The target, a bacterial polyketide cyclase: MKGGCMAHPGSNSFKHLVEKWAEAYNSHNADAIAELYHDDAVNTQIPYPSPVQGREGIRAVYKKTFQAFPDIRLEVEKLLENGDGAAIEWVFKGTMSGDFAGHPPTGRGFNMRGCEVFQFREGKIISQHGYWDKQTMFSQLGI

The starting antibody Fv, VH and VL: VH: QVQLQESGPGLVAPSQSLSITCTVSGFSLTDSGVNWVRQPPGKGLEWLGMIRSDGETYYNSALKSRLSISKDNSKSQVFLKMNSLHTDDTARYYCARNNGGIMGYWGQGTTVTVSS VL: DIVLTQSPASLSASVGETVTITCRASGNIYERLAWYQQKQGKSPQLLVYYADDLKDGVPSRFSGSGSGTQYSLKINSLQPDDFGSYYCQHINFTPTFGGGTKLEIK

The predicted pose of the binder on its target:
């Protein structure tokens, strides 16, 4: 029985913060999703050699992502949390109708799985790591 | 409104140390870091180092042995110290808010002349 | 460390012309590039970040582009206020600047 499913008034569970992030992602609003990050946050996508730092850089990268994949959608399939963060398994789907990763649009779609690990400070994302297979995505996109 | 202002010694003798203070307003040093950049007369920009909101520091590898950056969050001040000055260290010294690795807000800069 | 090579080092142009300044990186920087303008006697000012994103308040006649190792800043229909020096910067925890391009009135 799940007797502990009632939300506490004022609870700031990391599940709630991840759900806000996923909702903002699926709205394709780079400004809204950037506001979920601490000003000095770091987003490290493991397939890339350099992290994206700060709210403004994160906003810029999301804007480029939504321009490249206007139909992109994220589904959270599993969520685990601990004392300062959460990890999720996700599915991302999208169609490459804009420039992406230095390649012109291919019109091809991707559908792939990955993992995102978040750490939070005062209700905002301070650290994010994305773990996914670049070759799988790029092969599906034809790049 | 974000502002930064540098305050330094103006003239310093070779082999001495340089200390510059950056006073910030319009943001908290617990939320954003600060970069130090210098520009010798008639030359380009050279990044010196940065202190993050959590106090972690990064330095230009060529200058690291002579640089120290620290801050006082409660006074909204960031400090640059450079040891063993040369005449080649003559430059205008800037602090700039670190905004995700970009520098959207700069101080006016302060000129430091290293001369005997 | 990533080395940025700007070209040309200097450029003369007339008001109304369109100019392009280039920045070549010593390795792939994945669009982690910013552009700054510095007018004579003033502090640098951010124009473009992440290769093609304009800072709020920057006129739309400025545009950035590029990917991989090759990046450009284009200025359409030059105005008198556009003359000065331009710098590219690798966006990183330990950033580096290009050597600059001085844009002078012809």
């Amino acid at each position: 029985m799940k007797g502990g499913c009632m939300a506490h008034p004022g609870s700031n569970s990391f599940k709630h913060l991840v759900e806000k992030w996923a909702e903002a992602y699926n709205s394709h609003n780079a400004d809204a999703i950037a506001e979920l990050y601490h000003d000095d946050a770091v987003n490290t996508q493991i397939p890339y050699p350099s992290p994206v730092q700060g709210r403004e850089g994160i906003r810029a990268v999301y804007k480029k992502t939504f321009q490249a994949f206007p139909d992109i959608r994220l589904e959270v399939e599993k969520l685990l949390e601990n004392g300062d963060g959460a990890a999720i398994e996700w599915v991302f789907k999208g169609t490459m109708s804009g420039d992406f990763a230095g390649h012109p649009p291919t019109g091809r779609g991707f559908n792939m799985r990955g993992c995102e690990v978040f750490q939070f400070r005062e209700g905002k994302i301070i650290s994010q790591h994305g773990y996914w297979d670049k070759q799988t995505m790029f092969s599906q996109l034809g790049i | 409104q974000v502002q930064l202002q540098e305050s330094g010694p103006g003239l310093v003798a070779p082999s001495q140390s340089l200390s510059i203070t950056c006073t910030v307003s319009g943001f908290s040093l617990t939320d954003s870091g600060v970069n130090w950049v210098r520009q010798p007369p008639g030359k380009g920009l050279e990044w010196l180092g940065m202190i993050r909101s959590d106090g972690e520091t990064y330095y230009n590898s060529a200058l690291k042995s002579r640089l120290s950056i620290s801050k006082d969050n409660s006074k909204s001040q960031v400090f640059l110290k450079m040891n063993s000055l040369h005449t080649d260290d003559t430059a205008r010294y800037y602090c700039a808010r670190n905004n995700g690795g970009i520098m959207g807000y700069w101080g006016q800069g302060t000129t430091v002349t290293v001369s005997s | 460390d990533i080395v940025l090579t700007q070209s040309p080092a200097s450029l003369s142009a007339s008001v109304g012309e369109t100019v392009t300044i280039t920045c070549r990186a010593s390795g792939n920087i994945y669009e982690r590039l910013a552009w700054y303008q510095q007018k004579q006697g003033k502090s640098p000012q951010l124009l473009v970040y992440y290769a093609d994103d304009l800072k709020d308040g920057v006129p739309s006649r400025f545009s950035g582009s590029g990917s991989g190792t090759q990046y450009s800043l284009k200025i359409n229909s030059l105005q008198p206020d556009d003359f000065g020096s331009y710098y590219c910067q690798h966006i990183n925890f330990t950033p580096t600047f290009g050597g600059g391009t001085k844009l002078e009135i012809k």

The site spans two target loops, His38 to Asp40 and Pro49 to Gly54, and a helix carrying Arg55, Glu56, Ala60, Lys63 and Lys64. VH faces the acidic Asp39 and Asp40, while VL covers the second loop and the helix. Antibody residues are marked VH or VL, and unmarked residues belong to the target. Numbering runs sequentially along each chain. Every structure and binding outcome here comes from computation rather than experiment.

## Design 1: VH D31I

Problem: VH Asp31 only grazes Asp39 and Asp40. Is D31I expected to enhance or reduce affinity?

Solution: It is expected to do neither. Isoleucine stays just as peripheral, and the starting Fv remains the working design.

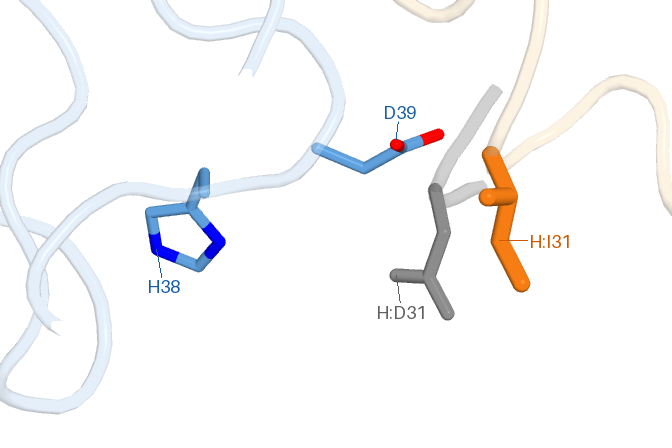
VH D31I near His38 and Asp39, with the old side chain gray, the new one orange and target residues blue. These views use one predicted model apiece and draw its polar contacts as dashes; a bond that most other predictions lack is treated as absent in the text.

## Design 2: VH D31T

Problem: Threonine replaces the same outlying aspartate. How does VH D31T stack up against the working design?

Solution: Roughly level in predicted binding, so it is not kept. Threonine also just brushes Asp39 and Asp40, suggesting that this position contributes little.

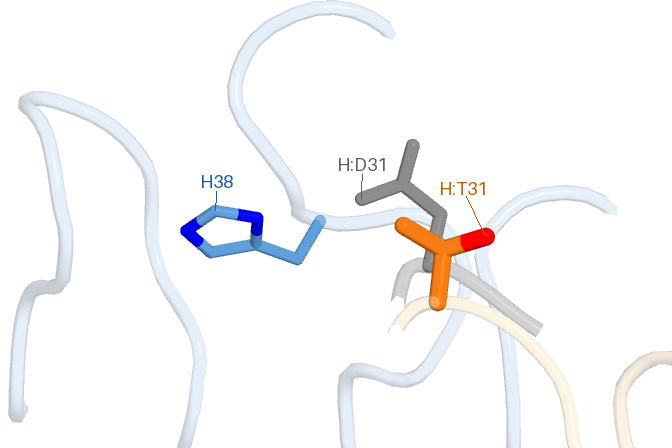
VH D31T near His38.

## Design 3: VH G100K/VL F93Y

Problem: VH Gly100 lightly contacts Gln53 and Gly54, and VL Phe93 rests against Val42, Pro51 and Gln53. Is G100K/F93Y harmful or helpful to the complex?

Solution: Very harmful, by prediction, and the pair is dropped. No reliable bound structure emerges, so contacts cannot show which substitution is responsible.

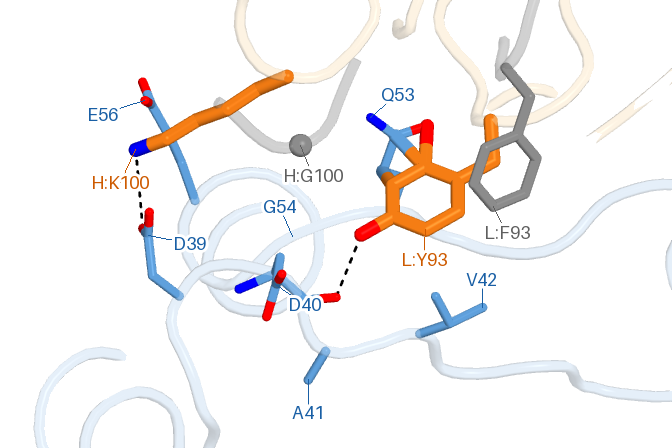
VH G100K/VL F93Y with Asp39 to Val42, Gln53, Gly54 and Glu56.

## Design 4: VL R32N

Problem: VL Arg32 hydrogen-bonds to the Ser50 backbone. Is R32N expected to raise or lower affinity?

Solution: It is expected to lower it sharply, so arginine stays. The complex cannot be modelled with confidence, but asparagine may be too short to reach that backbone.

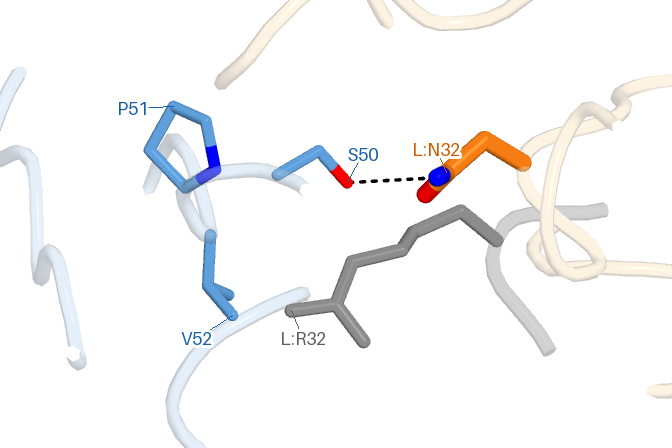
VL R32N beside Ser50, Pro51 and Val52.

## Design 5: VH G100Y

Problem: VH Gly100 sits at the edge of Gln53 and Gly54. How does G100Y compare with the working design?

Solution: Behind it in predicted binding, and glycine stays. Tyrosine lies against Asp39, Asp40, Gln53 and Gly54, but the salt bridges from VH Arg52 to Asp40 and VH Arg97 to Asp39 disappear. The ring probably displaces more than it contributes.

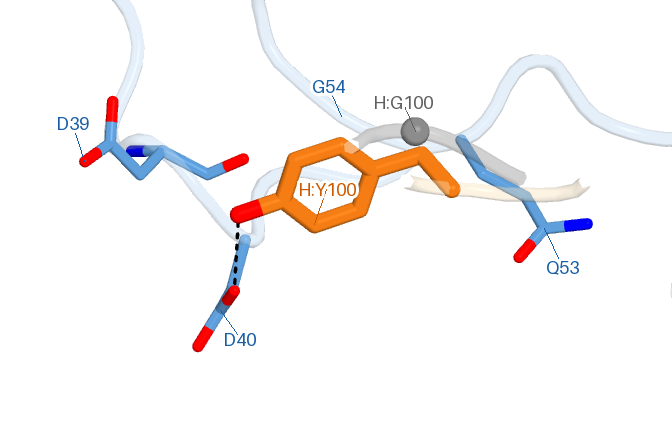
VH G100Y among Asp39, Asp40, Gln53 and Gly54.

## Design 6: VL F93Y

Problem: VL Phe93 leans on Val42, Pro51 and Gln53. Does F93Y alone help or harm the complex?

Solution: It is predicted to harm it and is discarded. The bound arrangement is uncertain, though the added hydroxyl may fit poorly against this largely nonpolar patch. Design 3 fares worse still, implying that VH G100K carries its own cost there.

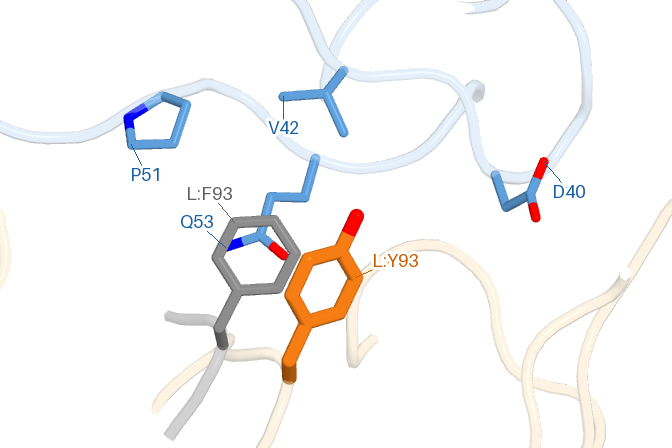
VL F93Y near Asp40, Val42, Pro51 and Gln53.

## Design 7: VL N92L

Problem: The backbone of VL Asn92 hydrogen-bonds to Gln53. Is N92L expected to be affinity-enhancing or affinity-reducing?

Solution: Expected to be reducing, so the working design stands. Leucine scarcely reaches Ser50, the Gln53 bond goes, and VL loses packing against Tyr48 and Val42. VH Asn99 gains hydrogen bonds to Asp39 and the Arg55 backbone, apparently too little compensation.

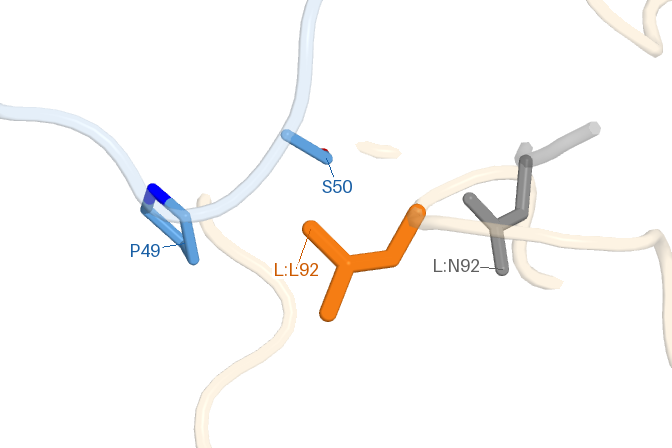
VL N92L near Pro49 and Ser50, with the old binder laid onto the new pose.

## Design 8: VH N99S/VL N92L

Problem: In the working design, VH Asn99 skims Asp39 and Glu56, and VL Asn92 bonds to Gln53. How does N99S/N92L stack up?

Solution: Ahead in predicted binding, and it becomes the working design. Serine hydrogen-bonds to Asp39 and the backbones of Arg55 and Glu56, while leucine remains marginal. VH Asp31 also gains bonds to His38 and Asp39. Only N99S separates this from design 7, so serine earns the credit, probably because its short side chain fits close to the start of the helix.

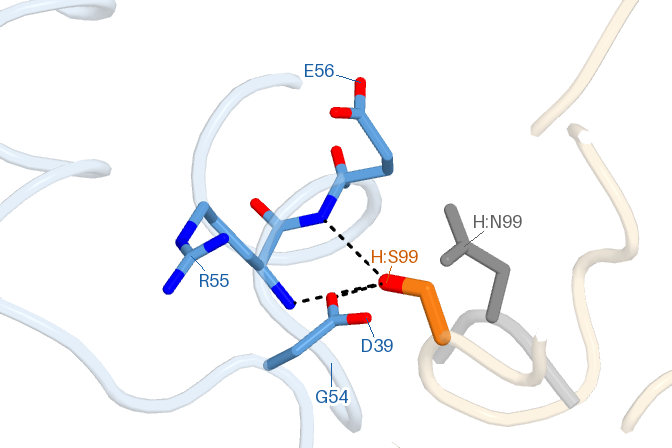
VH N99S with Asp39, Gly54, Arg55 and Glu56.

## Design 9: VH S32Y

Problem: VH Ser32 touches Asp39 and hydrogen-bonds to it. Is S32Y harmful or helpful to the complex?

Solution: Helpful in the model, and it is carried forward. Tyrosine spans Asp39 and Arg55 and hydrogen-bonds to the latter. That reach seems to outweigh the loss of the VH Asp31 bonds and the approach of VH Asp54 to the like-charged Asp40.

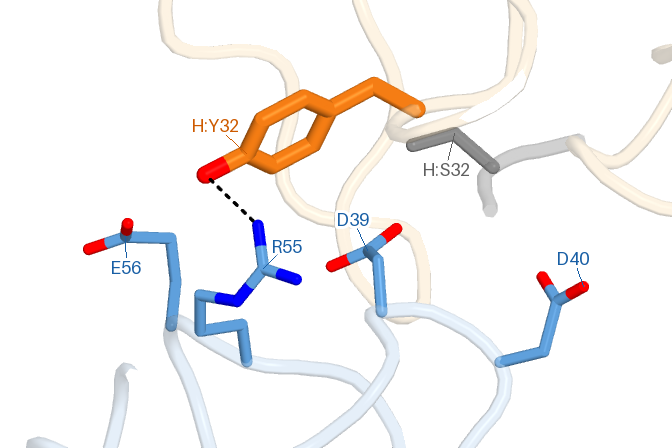
VH S32Y with Asp39, Asp40, Arg55 and Glu56.

## Design 10: VH G33D

Problem: VH Gly33 makes only glancing contact with Asp39. Is G33D expected to strengthen or weaken binding?

Solution: It is expected to weaken it greatly, so glycine stays. There is no dependable structure, but a carboxylate here would plausibly crowd the loop and repel Asp39 and Asp40.

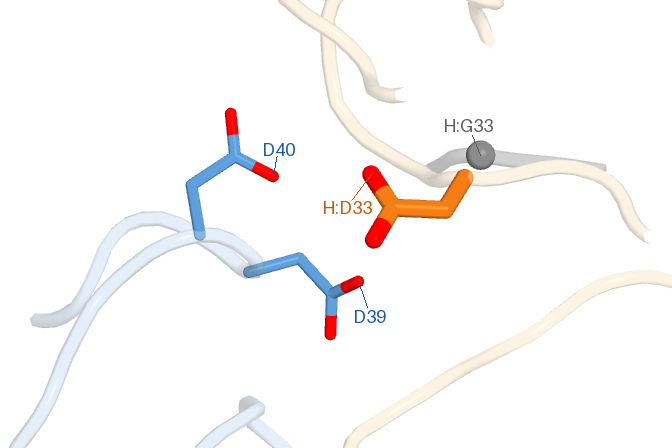
VH G33D near Asp39 and Asp40, with the variant laid onto the earlier design's pose.

## Design 11: VL Y49E

Problem: The framework residue VL Tyr49 covers Ala60. Where does Y49E stand against the working design?

Solution: Far behind in predicted binding, and it is rejected. The antibody's placement is unresolved. Glutamate likely removes useful packing and puts a charge against a nonpolar spot on the helix.

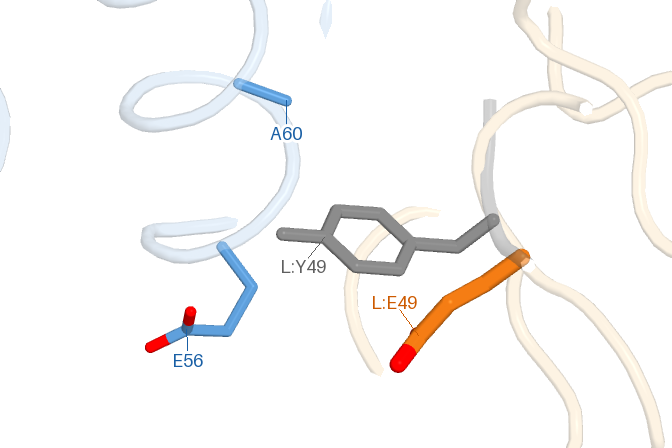
VL Y49E near Glu56 and Ala60.

## Design 12: VH N98R/VL Y30W

Problem: VH Asn98 hardly meets Asp39, while VL Tyr30 lies on Pro49 and Ser50. Does N98R/Y30W help or harm the complex?

Solution: It is predicted to do severe harm, and neither substitution is kept. Both add bulk, but without a trustworthy structure the cause remains open.

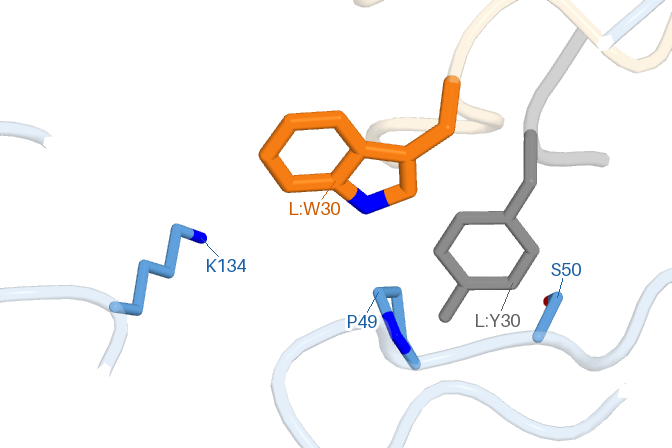
VL Y30W near Pro49, Ser50 and Lys134.

## Design 13: VH S53R/VL D53I/VL F93L

Problem: VH Ser53 hydrogen-bonds to Asp40, VL Asp53 forms a salt bridge with Lys64, and VL Phe93 now has no stable contact. Is S53R/D53I/F93L expected to enhance or reduce affinity?

Solution: Expected to enhance it, and all three are adopted. Arginine forms a salt bridge with Asp40 and hydrogen-bonds to His38. Isoleucine settles against Ala60 and Lys64, leucine finds no lasting partner, and VL Asp56 pairs with Lys63. Charge matching and helix packing may both contribute, but no design separates them.

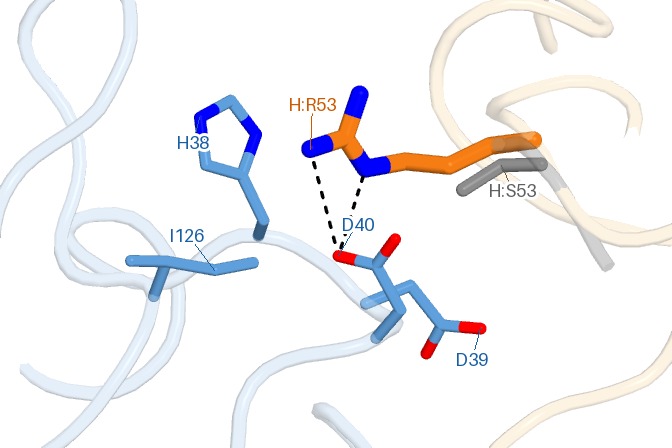
VH S53R with His38, Asp39, Asp40 and Ile126.

## Design 14: VL Y30R

Problem: VL Tyr30 still rests on Pro49 and Ser50. How does Y30R measure up to the working design?

Solution: About level in computed binding, so it is not adopted. Arginine holds Pro49 but loses Ser50. New contacts from VL Tyr50 to the helix and VL Leu93 to Gln53 may offset that loss.

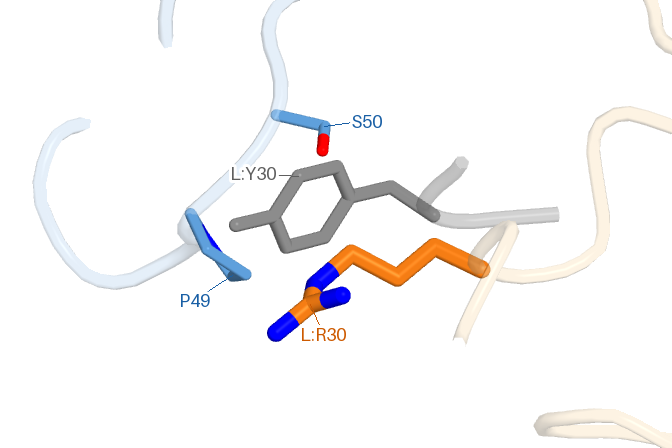
VL Y30R beside Pro49 and Ser50.

## Design 15: VL Y30G

Problem: VL Y30G removes the ring that touches Pro49 and Ser50. Is that harmful or helpful?

Solution: Roughly neutral by prediction, leaving the working design unchanged. Glycine makes no persistent contact. VL Glu31 pairs with Lys64 and VL Tyr50 trades Val52 for Ala60 and Lys64, while VL Ile53 loses Ala60 and VL Asp56 loses Lys63. The removed ring appears dispensable.

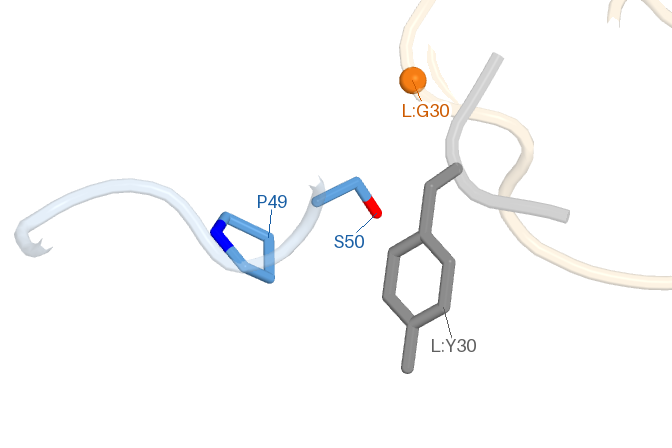
VL Y30G beside Pro49 and Ser50.

## Design 16: VL Y30D

Problem: Aspartate takes the place of VL Tyr30 against Pro49 and Ser50. Is Y30D expected to raise or lower affinity?

Solution: Expected to raise it, and it is kept. Aspartate hydrogen-bonds to Ser50. VL Glu31 and VL Tyr50 change contacts as they do with glycine, but VL Ile53 and VL Asp56 retain theirs. The Ser50 bond, which tyrosine, arginine and glycine all lack, may explain the advantage.

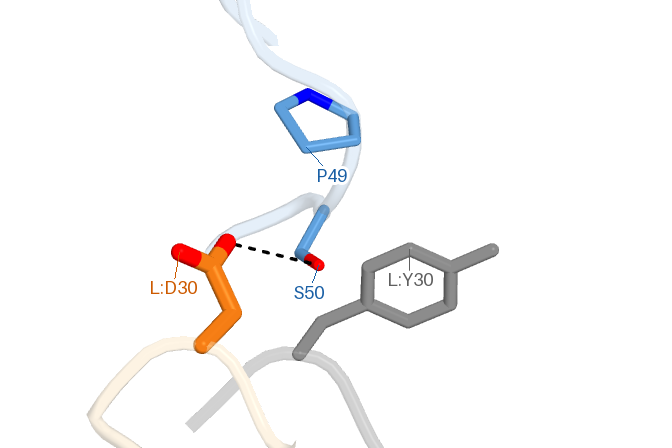
VL Y30D beside Pro49 and Ser50.

## What the target wants

Design 16 is the best overall, with predicted binding far ahead of the start. It carries VH S32Y/S53R/N99S and VL Y30D/D53I/N92L/F93L.

Its sequence: VH: QVQLQESGPGLVAPSQSLSITCTVSGFSLTDYGVNWVRQPPGKGLEWLGMIRRDGETYYNSALKSRLSISKDNSKSQVFLKMNSLHTDDTARYYCARNSGGIMGYWGQGTTVTVSS VL: DIVLTQSPASLSASVGETVTITCRASGNIDERLAWYQQKQGKSPQLLVYYADILKDGVPSRFSGSGSGTQYSLKINSLQPDDFGSYYCQHILLTPTFGGGTKLEIK

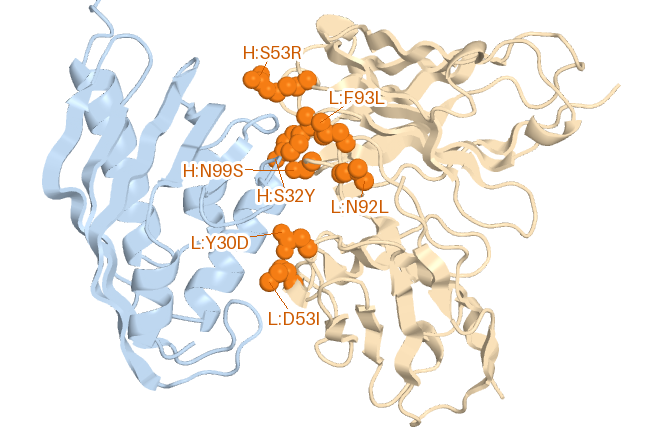
The whole final complex, with the target pale blue, the binder pale orange and the side chains that differ from the start as orange spheres.

Around the acidic loop and the start of the helix, the predictions favor a small hydrogen-bonding residue, VH Ser99, and an aromatic one that reaches Arg55, VH Tyr32. VH Arg53 supplies a positive charge opposite Asp40, though it is tested only in combination.

At Ser50, they favor polar partners: the long VL Arg32 for the backbone and the short VL Asp30 for the side chain. Along the helix, they favor packing around Ala60, supplied by VL Tyr49, VL Tyr50 and VL Ile53. Acidic residues border that patch, with VL Glu31 and VL Asp52 meeting Lys64 and VL Asp56 meeting Lys63.

The predictions disfavor aspartate at VH position 33, bulk at VH position 100, tyrosine at VL position 93, shortening VL Arg32 and making VL Tyr49 acidic. VL N92L is unfavorable alone, even though the final design carries it. Added contact is worth weighing against the salt bridges and hydrogen bonds it may displace.